Designing a minibinder against a copper-binding protein from Azospira inquinata

Methionine is the signature residue of this site on the Azospira inquinata copper-binding protein, recurring along its strands and in a loop, with charged side chains nearby.

Target sequence: MSPIPIAGQGTVPAESEAPAIPALIRKVDIAKARVMLTHAPVPSLHMSAMTMYFPVKDPAQLQGLKPGMKVQVVFSEREGRVEVAGIRAEE

Starting 72-residue minibinder: MSREELKRALRKVDDMNDDEFVEFLDSSVFQEYAEEMGYTEEVIEEFRKNPRKYKENLRENFRDWIEEKLEE

Predicted complex (target, then binder):
């Protein structure tokens, strides 16, 4: 167990937010409120890196998102199914 | 893959319970899809062990893929 991380590194918010996961948008389906993402591993959900569509909890967040954009994604689980709780473009 | 195989796969994917989904992951049509998506065997095993987590998301993506193939 390494006791000391790199000094000066910011702390991850613990209780109010799950960590954001970097991803690349492959497709956006506004009509069905879903987005296809190629995303990094999601350790909190025991989910490997993969490409899959996910439903988006708040469809308004899909406005302005286009294939090819890099995004930061907050995943959550609802009733056993993985969904996007938040998504925002990296710029 | 023939148009008839694609149409059969489309009907199957629309009406699968979790056990049928796990069997579907072994089908040749899904394996072709998985190659195009770049799914590793590790990822496919993750789908097999966690159908509730992944089935609905995969069903919709696979349906879109089939429909694109049928339009070609």

All structures and binding effects described here come from computation, not from experiments. Each candidate makes one or more swaps in the best design so far, and these carry forward only where stated.

E56Q, placed in the starting design, leaves predicted binding about where it was. Glutamate and glutamine at this helix 5 position both rest against target Arg81, suggesting that the charge matters little.

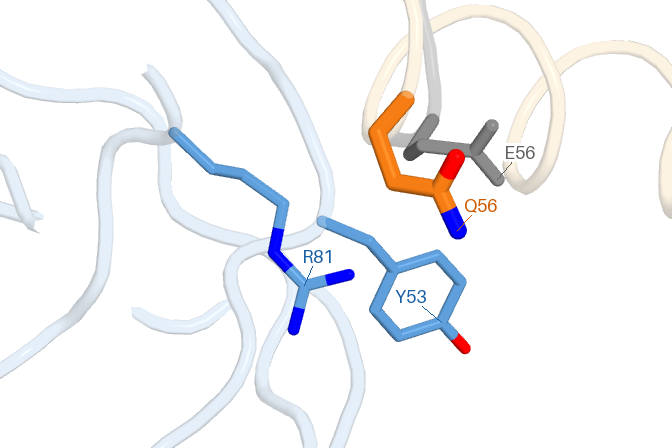
E56Q, with the old side chain gray, the new one orange, and target Tyr53 and Arg81 blue. Here and below, any dashes link polar atoms that lie close in one sampled model; the text follows the consensus of the predictions, so the two can differ.

With E46T+L58A+R63L, the binder is predicted to hold the target less firmly. In helix 4, Thr46 loses the hydrogen bonds that Glu46 makes to target Ser48. In helix 5, Ala58 hardly reaches target Met52, which leucine packs against, while position 63 has no lasting contact. Either shortened interface residue could explain the loss.

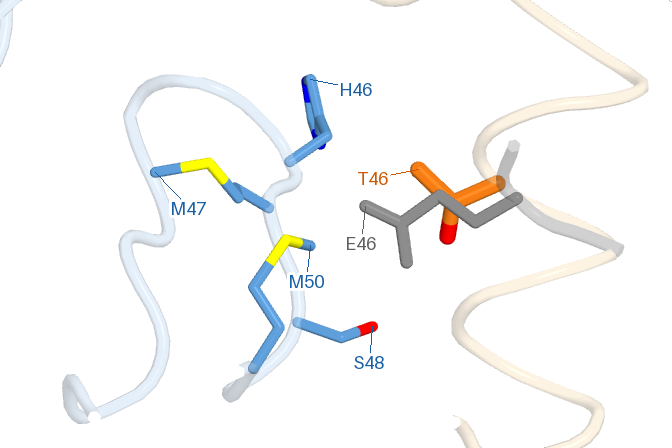
E46T beside target His46, Met47, Ser48 and Met50.

Against the best design so far, E46M+R52E+K53G is predicted to bind more weakly. Binder Met46 trades hydrogen bonds for packing on target Met47, Ser48 and Met50. In helix 5, Gly53 gives up lysine's bond to the target Leu45 backbone, and position 52 still only grazes target Gly80. The added packing apparently cannot offset the lost polar contacts.

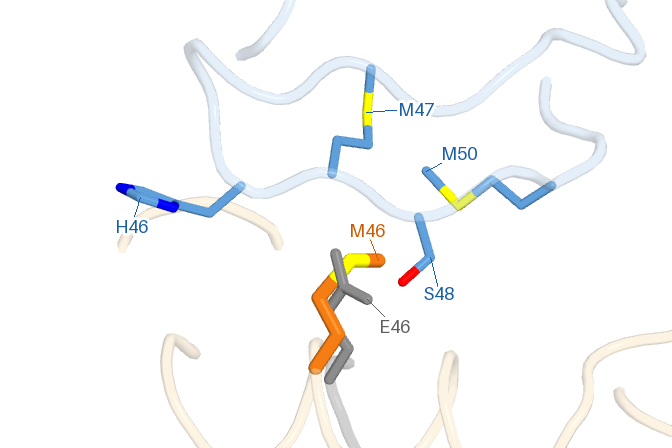
E46M near target Met47, Ser48 and Met50.

Carrying F47H+D64W, the binder forms a weaker modelled interaction than the best design so far. In helix 4, His47 keeps phenylalanine's contact with target Met50 but loses Met52. In helix 5, Trp64 exchanges a salt bridge to target Arg34 for packing on that residue and target Tyr53, Phe54 and Pro55. Poorer methionine cover or the missing charge pair may be responsible.

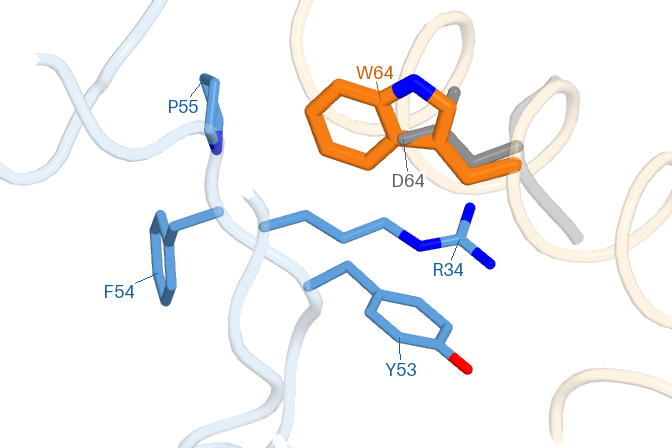
D64W near target Arg34, Tyr53, Phe54 and Pro55, with the old binder laid onto the new pose.

Introducing N57W sharply lowers predicted affinity. Binder Asn57, in helix 5, hydrogen-bonds to target Arg81 and the Val82 backbone. The candidate has no reliable bound arrangement, possibly because tryptophan is too bulky for this spot.

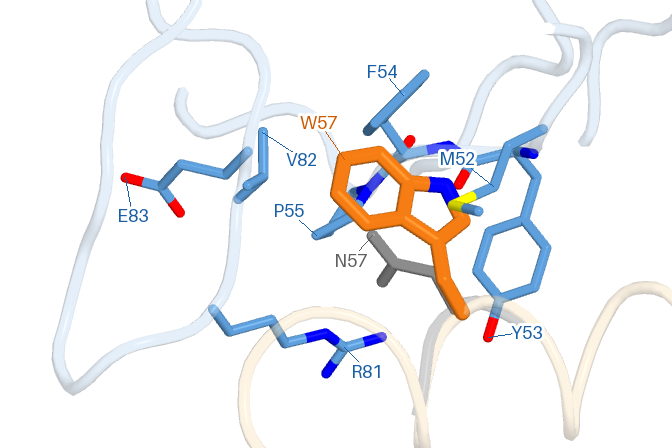
N57W laid onto the earlier pose, near target Met52, Arg81 and Val82.

E46A+N57I+D64E, placed in the best design so far, shifts computed binding unfavorably. Binder Ala46 cannot hydrogen-bond to target Ser48, and Ile57 lies against target Met52 without asparagine's bonds. Binder Glu64 preserves the salt bridge to target Arg34, so the two nonpolar swaps are the likelier causes.

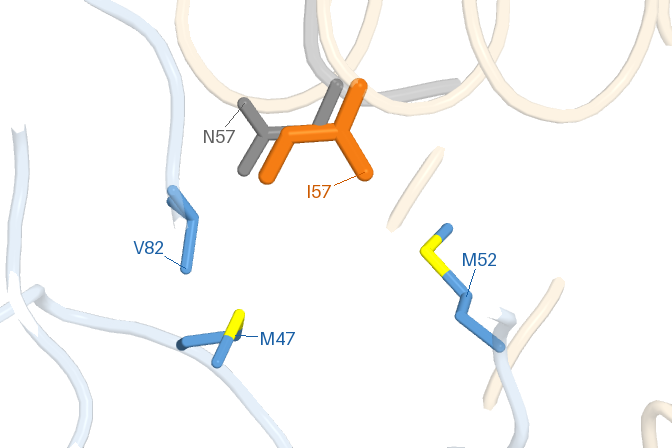
N57I near target Met47, Met52 and Val82, with the old binder laid onto the new pose.

With K53L, the binder is predicted to hold the target more firmly. Leucine replaces lysine's hydrogen bond to the target Leu45 backbone with packing on target Val82. Binder Asn57 also settles against that valine while losing its bond to target Arg81. Nonpolar contact seems a worthwhile trade in this setting, and K53L carries forward.

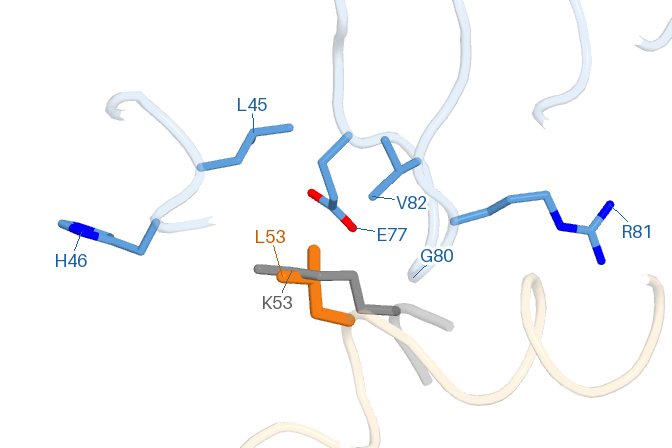
K53L among target Leu45, Glu77 and Val82.

Against the new best design, V43I+N57Y is predicted to bind more weakly. Position 43, in helix 4, touches target Met50 either way. Binder Tyr57 retains the bond to the target Val82 backbone and adds packing on target Pro55 and Arg81, so the contacts do not explain the decline.

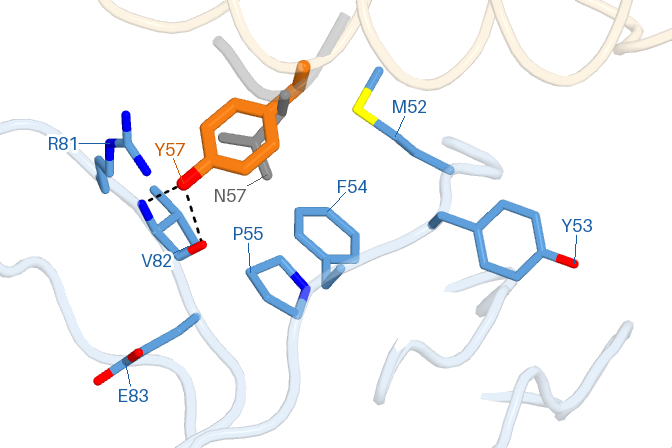
N57Y among target Met52, Pro55, Arg81 and Val82.

Carrying E46Q, the binder forms a much weaker predicted interaction. Glutamine still bonds to target Ser48 and even adds a bond to the target His46 backbone, but binder Asn57 loses its hold on target Val82. That loss, or the missing negative charge, may matter, though the local contacts hardly account for so large a drop.

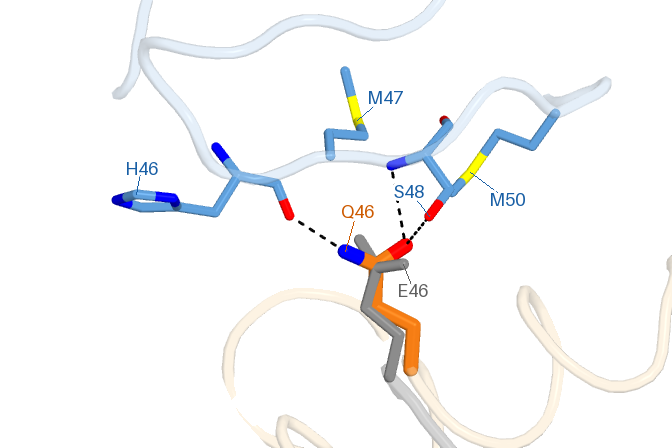
E46Q beside target His46, Met47 and Ser48.

Introducing E46I+Y54E greatly lowers expected affinity, leaving no dependable model of the complex. Isoleucine cannot supply glutamate's bonds to target Ser48, and helix 5 receives a charge where Tyr54 lays its ring on target Met47 and Met50. Either change could be damaging.

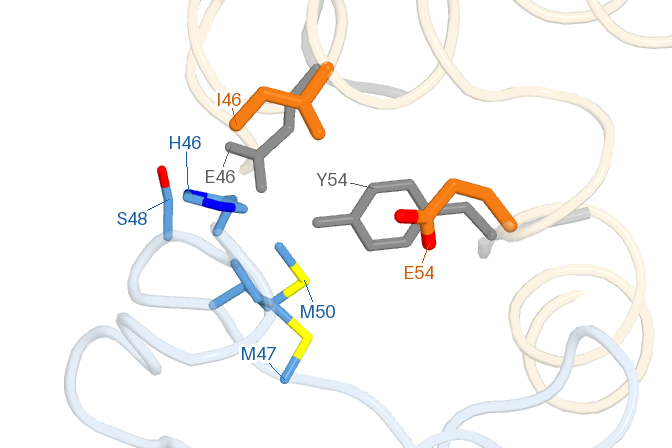
Y54E and E46I laid onto the earlier pose, near target Met47, Ser48 and Met50.

R52K+N61T, placed in the best design so far, shifts predicted binding favorably. Binder Lys52, like arginine, only brushes target Gly80. In helix 5, Thr61 keeps asparagine's bond to the target Tyr53 backbone but no longer packs on that residue. Elsewhere, binder Leu53 reaches target Glu77, binder Tyr54 reaches target Met52, and binder Asn57 regains its bond to target Arg81, although binder Asp64 loses a salt bridge to target Lys32. The helix may sit better overall, and both swaps carry forward.

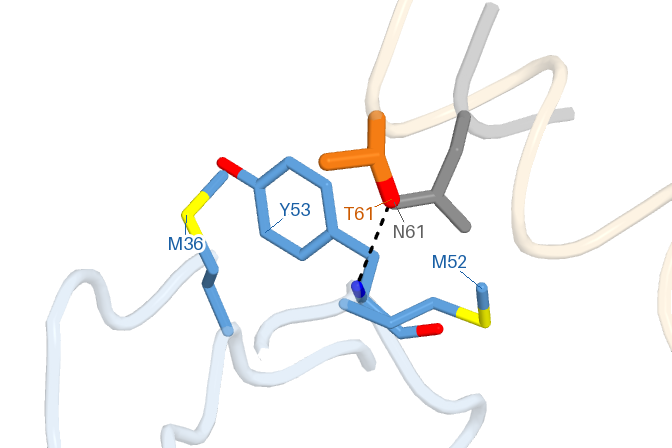
N61T near target Met36, Met52 and Tyr53.

With E23R+L25M, the binder is expected to hold the target less firmly. Both positions lie in helix 2 and make no steady target contact before or after, so the interface offers no explanation.

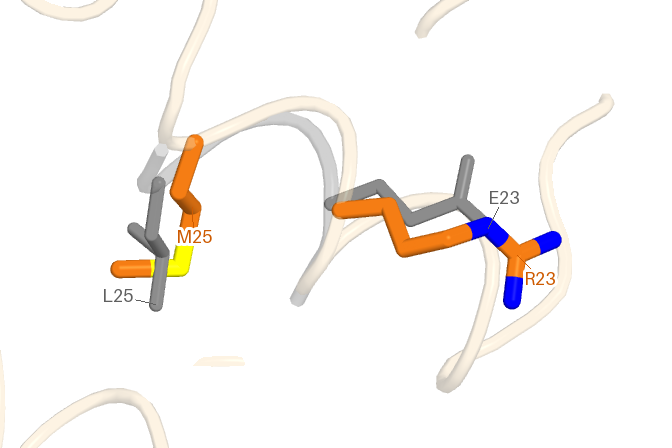
E23R and L25M, with no target residue close enough to draw.

Compared with the best design so far, Y39E+L53K+T61S is predicted to bind more tightly. In a binder loop, Glu39 keeps tyrosine's bond to the target Thr51 backbone and adds packing on target Met50. The restored Lys53 touches target Val82, as leucine does, but also bonds to the target Leu45 backbone and forms a salt bridge with target Glu77. Binder Ser61 keeps the bond to the target Tyr53 backbone and gains contact with target Met52. Any of these gains could contribute, and all three swaps carry forward.

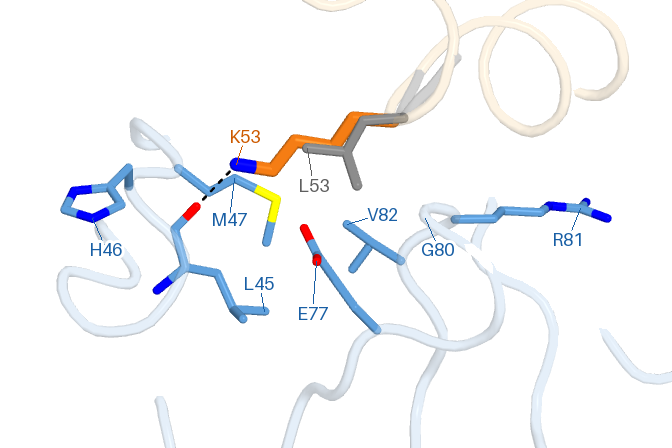
L53K among target Leu45, Glu77 and Val82.

Carrying K7R+K53L+E56Y, the binder forms a far weaker modelled interaction. Position 7, in helix 1, has no lasting target contact, and Tyr56 leans on target Arg81 as glutamate does. The likelier costs are at binder position 53, which loses its polar links to target Leu45 and Glu77, and at Asn57, which loses its bond to target Arg81.

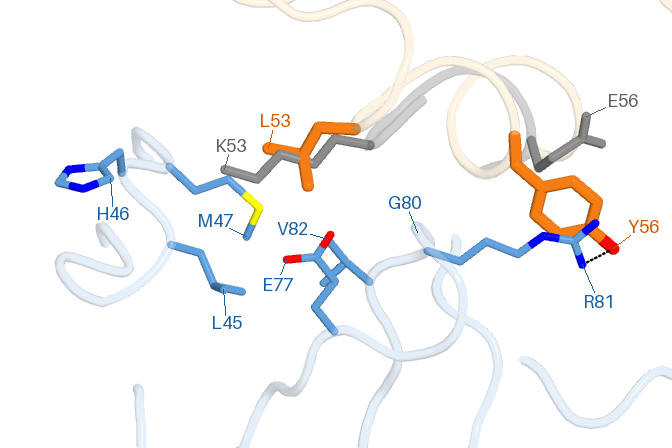
K53L and E56Y near target Leu45, Glu77, Arg81 and Val82.

Introducing N57G lowers computed affinity. Without a side chain, the position loses its hydrogen bonds to target Arg81 and Val82 and scarcely meets target Met52. A new bond from binder Lys52 to the target Glu79 backbone apparently does not compensate.

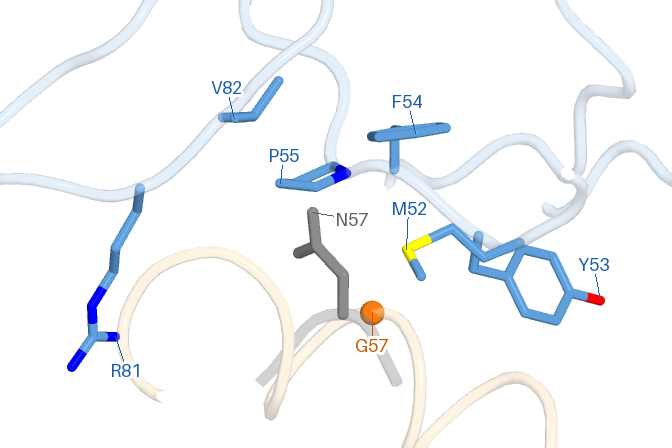
N57G near target Met52, Tyr53, Arg81 and Val82.

K53L, placed alone in the best design so far, shifts predicted binding sharply for the worse. Leucine keeps the packing on target Val82 but forfeits the Leu45 hydrogen bond and the Glu77 salt bridge. The same swap helps the starting design, where lysine lacks that bridge, so lysine's value probably depends on whether the rest of the binder lets it reach the target's glutamate.

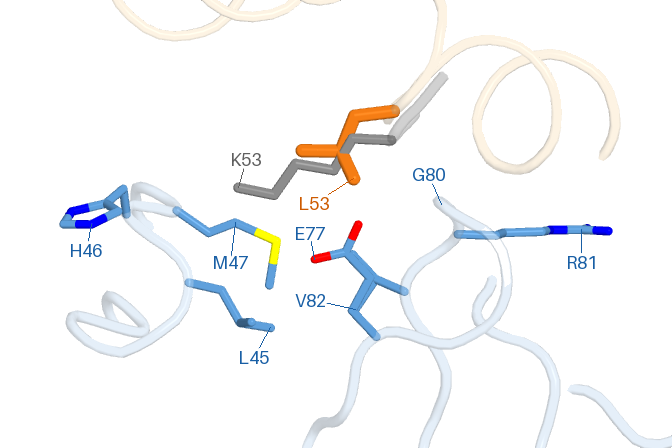
K53L beside target Leu45, Glu77 and Val82.

With M37N+E46K+E68W, the binder is predicted to hold the target far less firmly, and no trustworthy pose emerges. Before the swaps, Met37 in helix 3 only skims target Met36 and Thr51, binder Glu46 bonds to target Ser48, and Glu68 in helix 5 pairs with target Lys27. Reversing one negative charge and removing the other plausibly undoes both polar contacts.

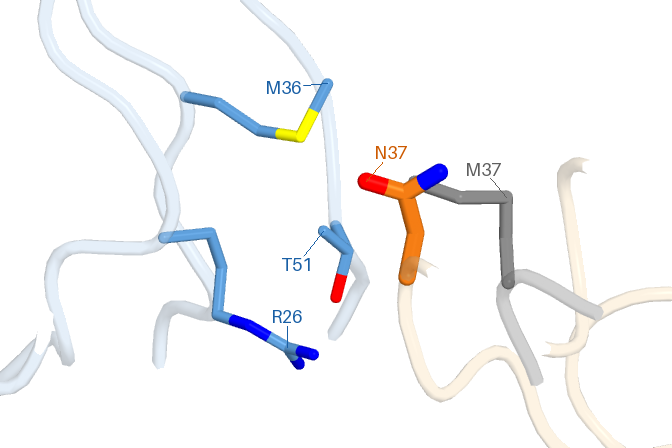
M37N laid onto the earlier pose, near target Arg26, Met36 and Thr51.

The best design overall is the Y39E+L53K+T61S candidate, whose net difference from the start is Y39E+R52K+N61S. It is predicted to bind far better than the starting design, with a confidently modelled interface.

Final sequence: MSREELKRALRKVDDMNDDEFVEFLDSSVFQEYAEEMGETEEVIEEFRKNPKKYKENLRESFRDWIEEKLEE

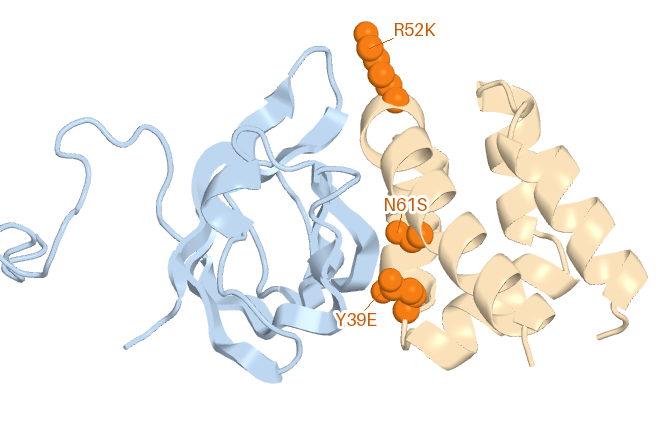
The final complex, with the target pale blue, the binder pale orange and side chains that differ from the start as orange spheres.

The predictions favor a binder that covers the target's methionines with nonpolar side chains and surrounds them with well-placed polar contacts. Binder Val43, Phe47, Tyr54 and Leu58 provide the cover over target Met47, Met50 and Met52. Around it, the preferred residues are glutamate at 46 for target Ser48, asparagine at 57 for target Arg81 and the Val82 backbone, and lysine at 53 when it can pair with target Glu77. Binder Glu39 and a small hydroxyl residue at 61 bond to the target's strand backbone, though neither is tested alone. Acidic residues at binder positions 60, 64 and 68 meet target Arg34 and Lys27.

The predictions argue against replacing binder Glu46, even with glutamine, and against either bulk or glycine at position 57. Shrinking the methionine cover or making it polar also looks unfavorable, although that evidence comes only from combined swaps.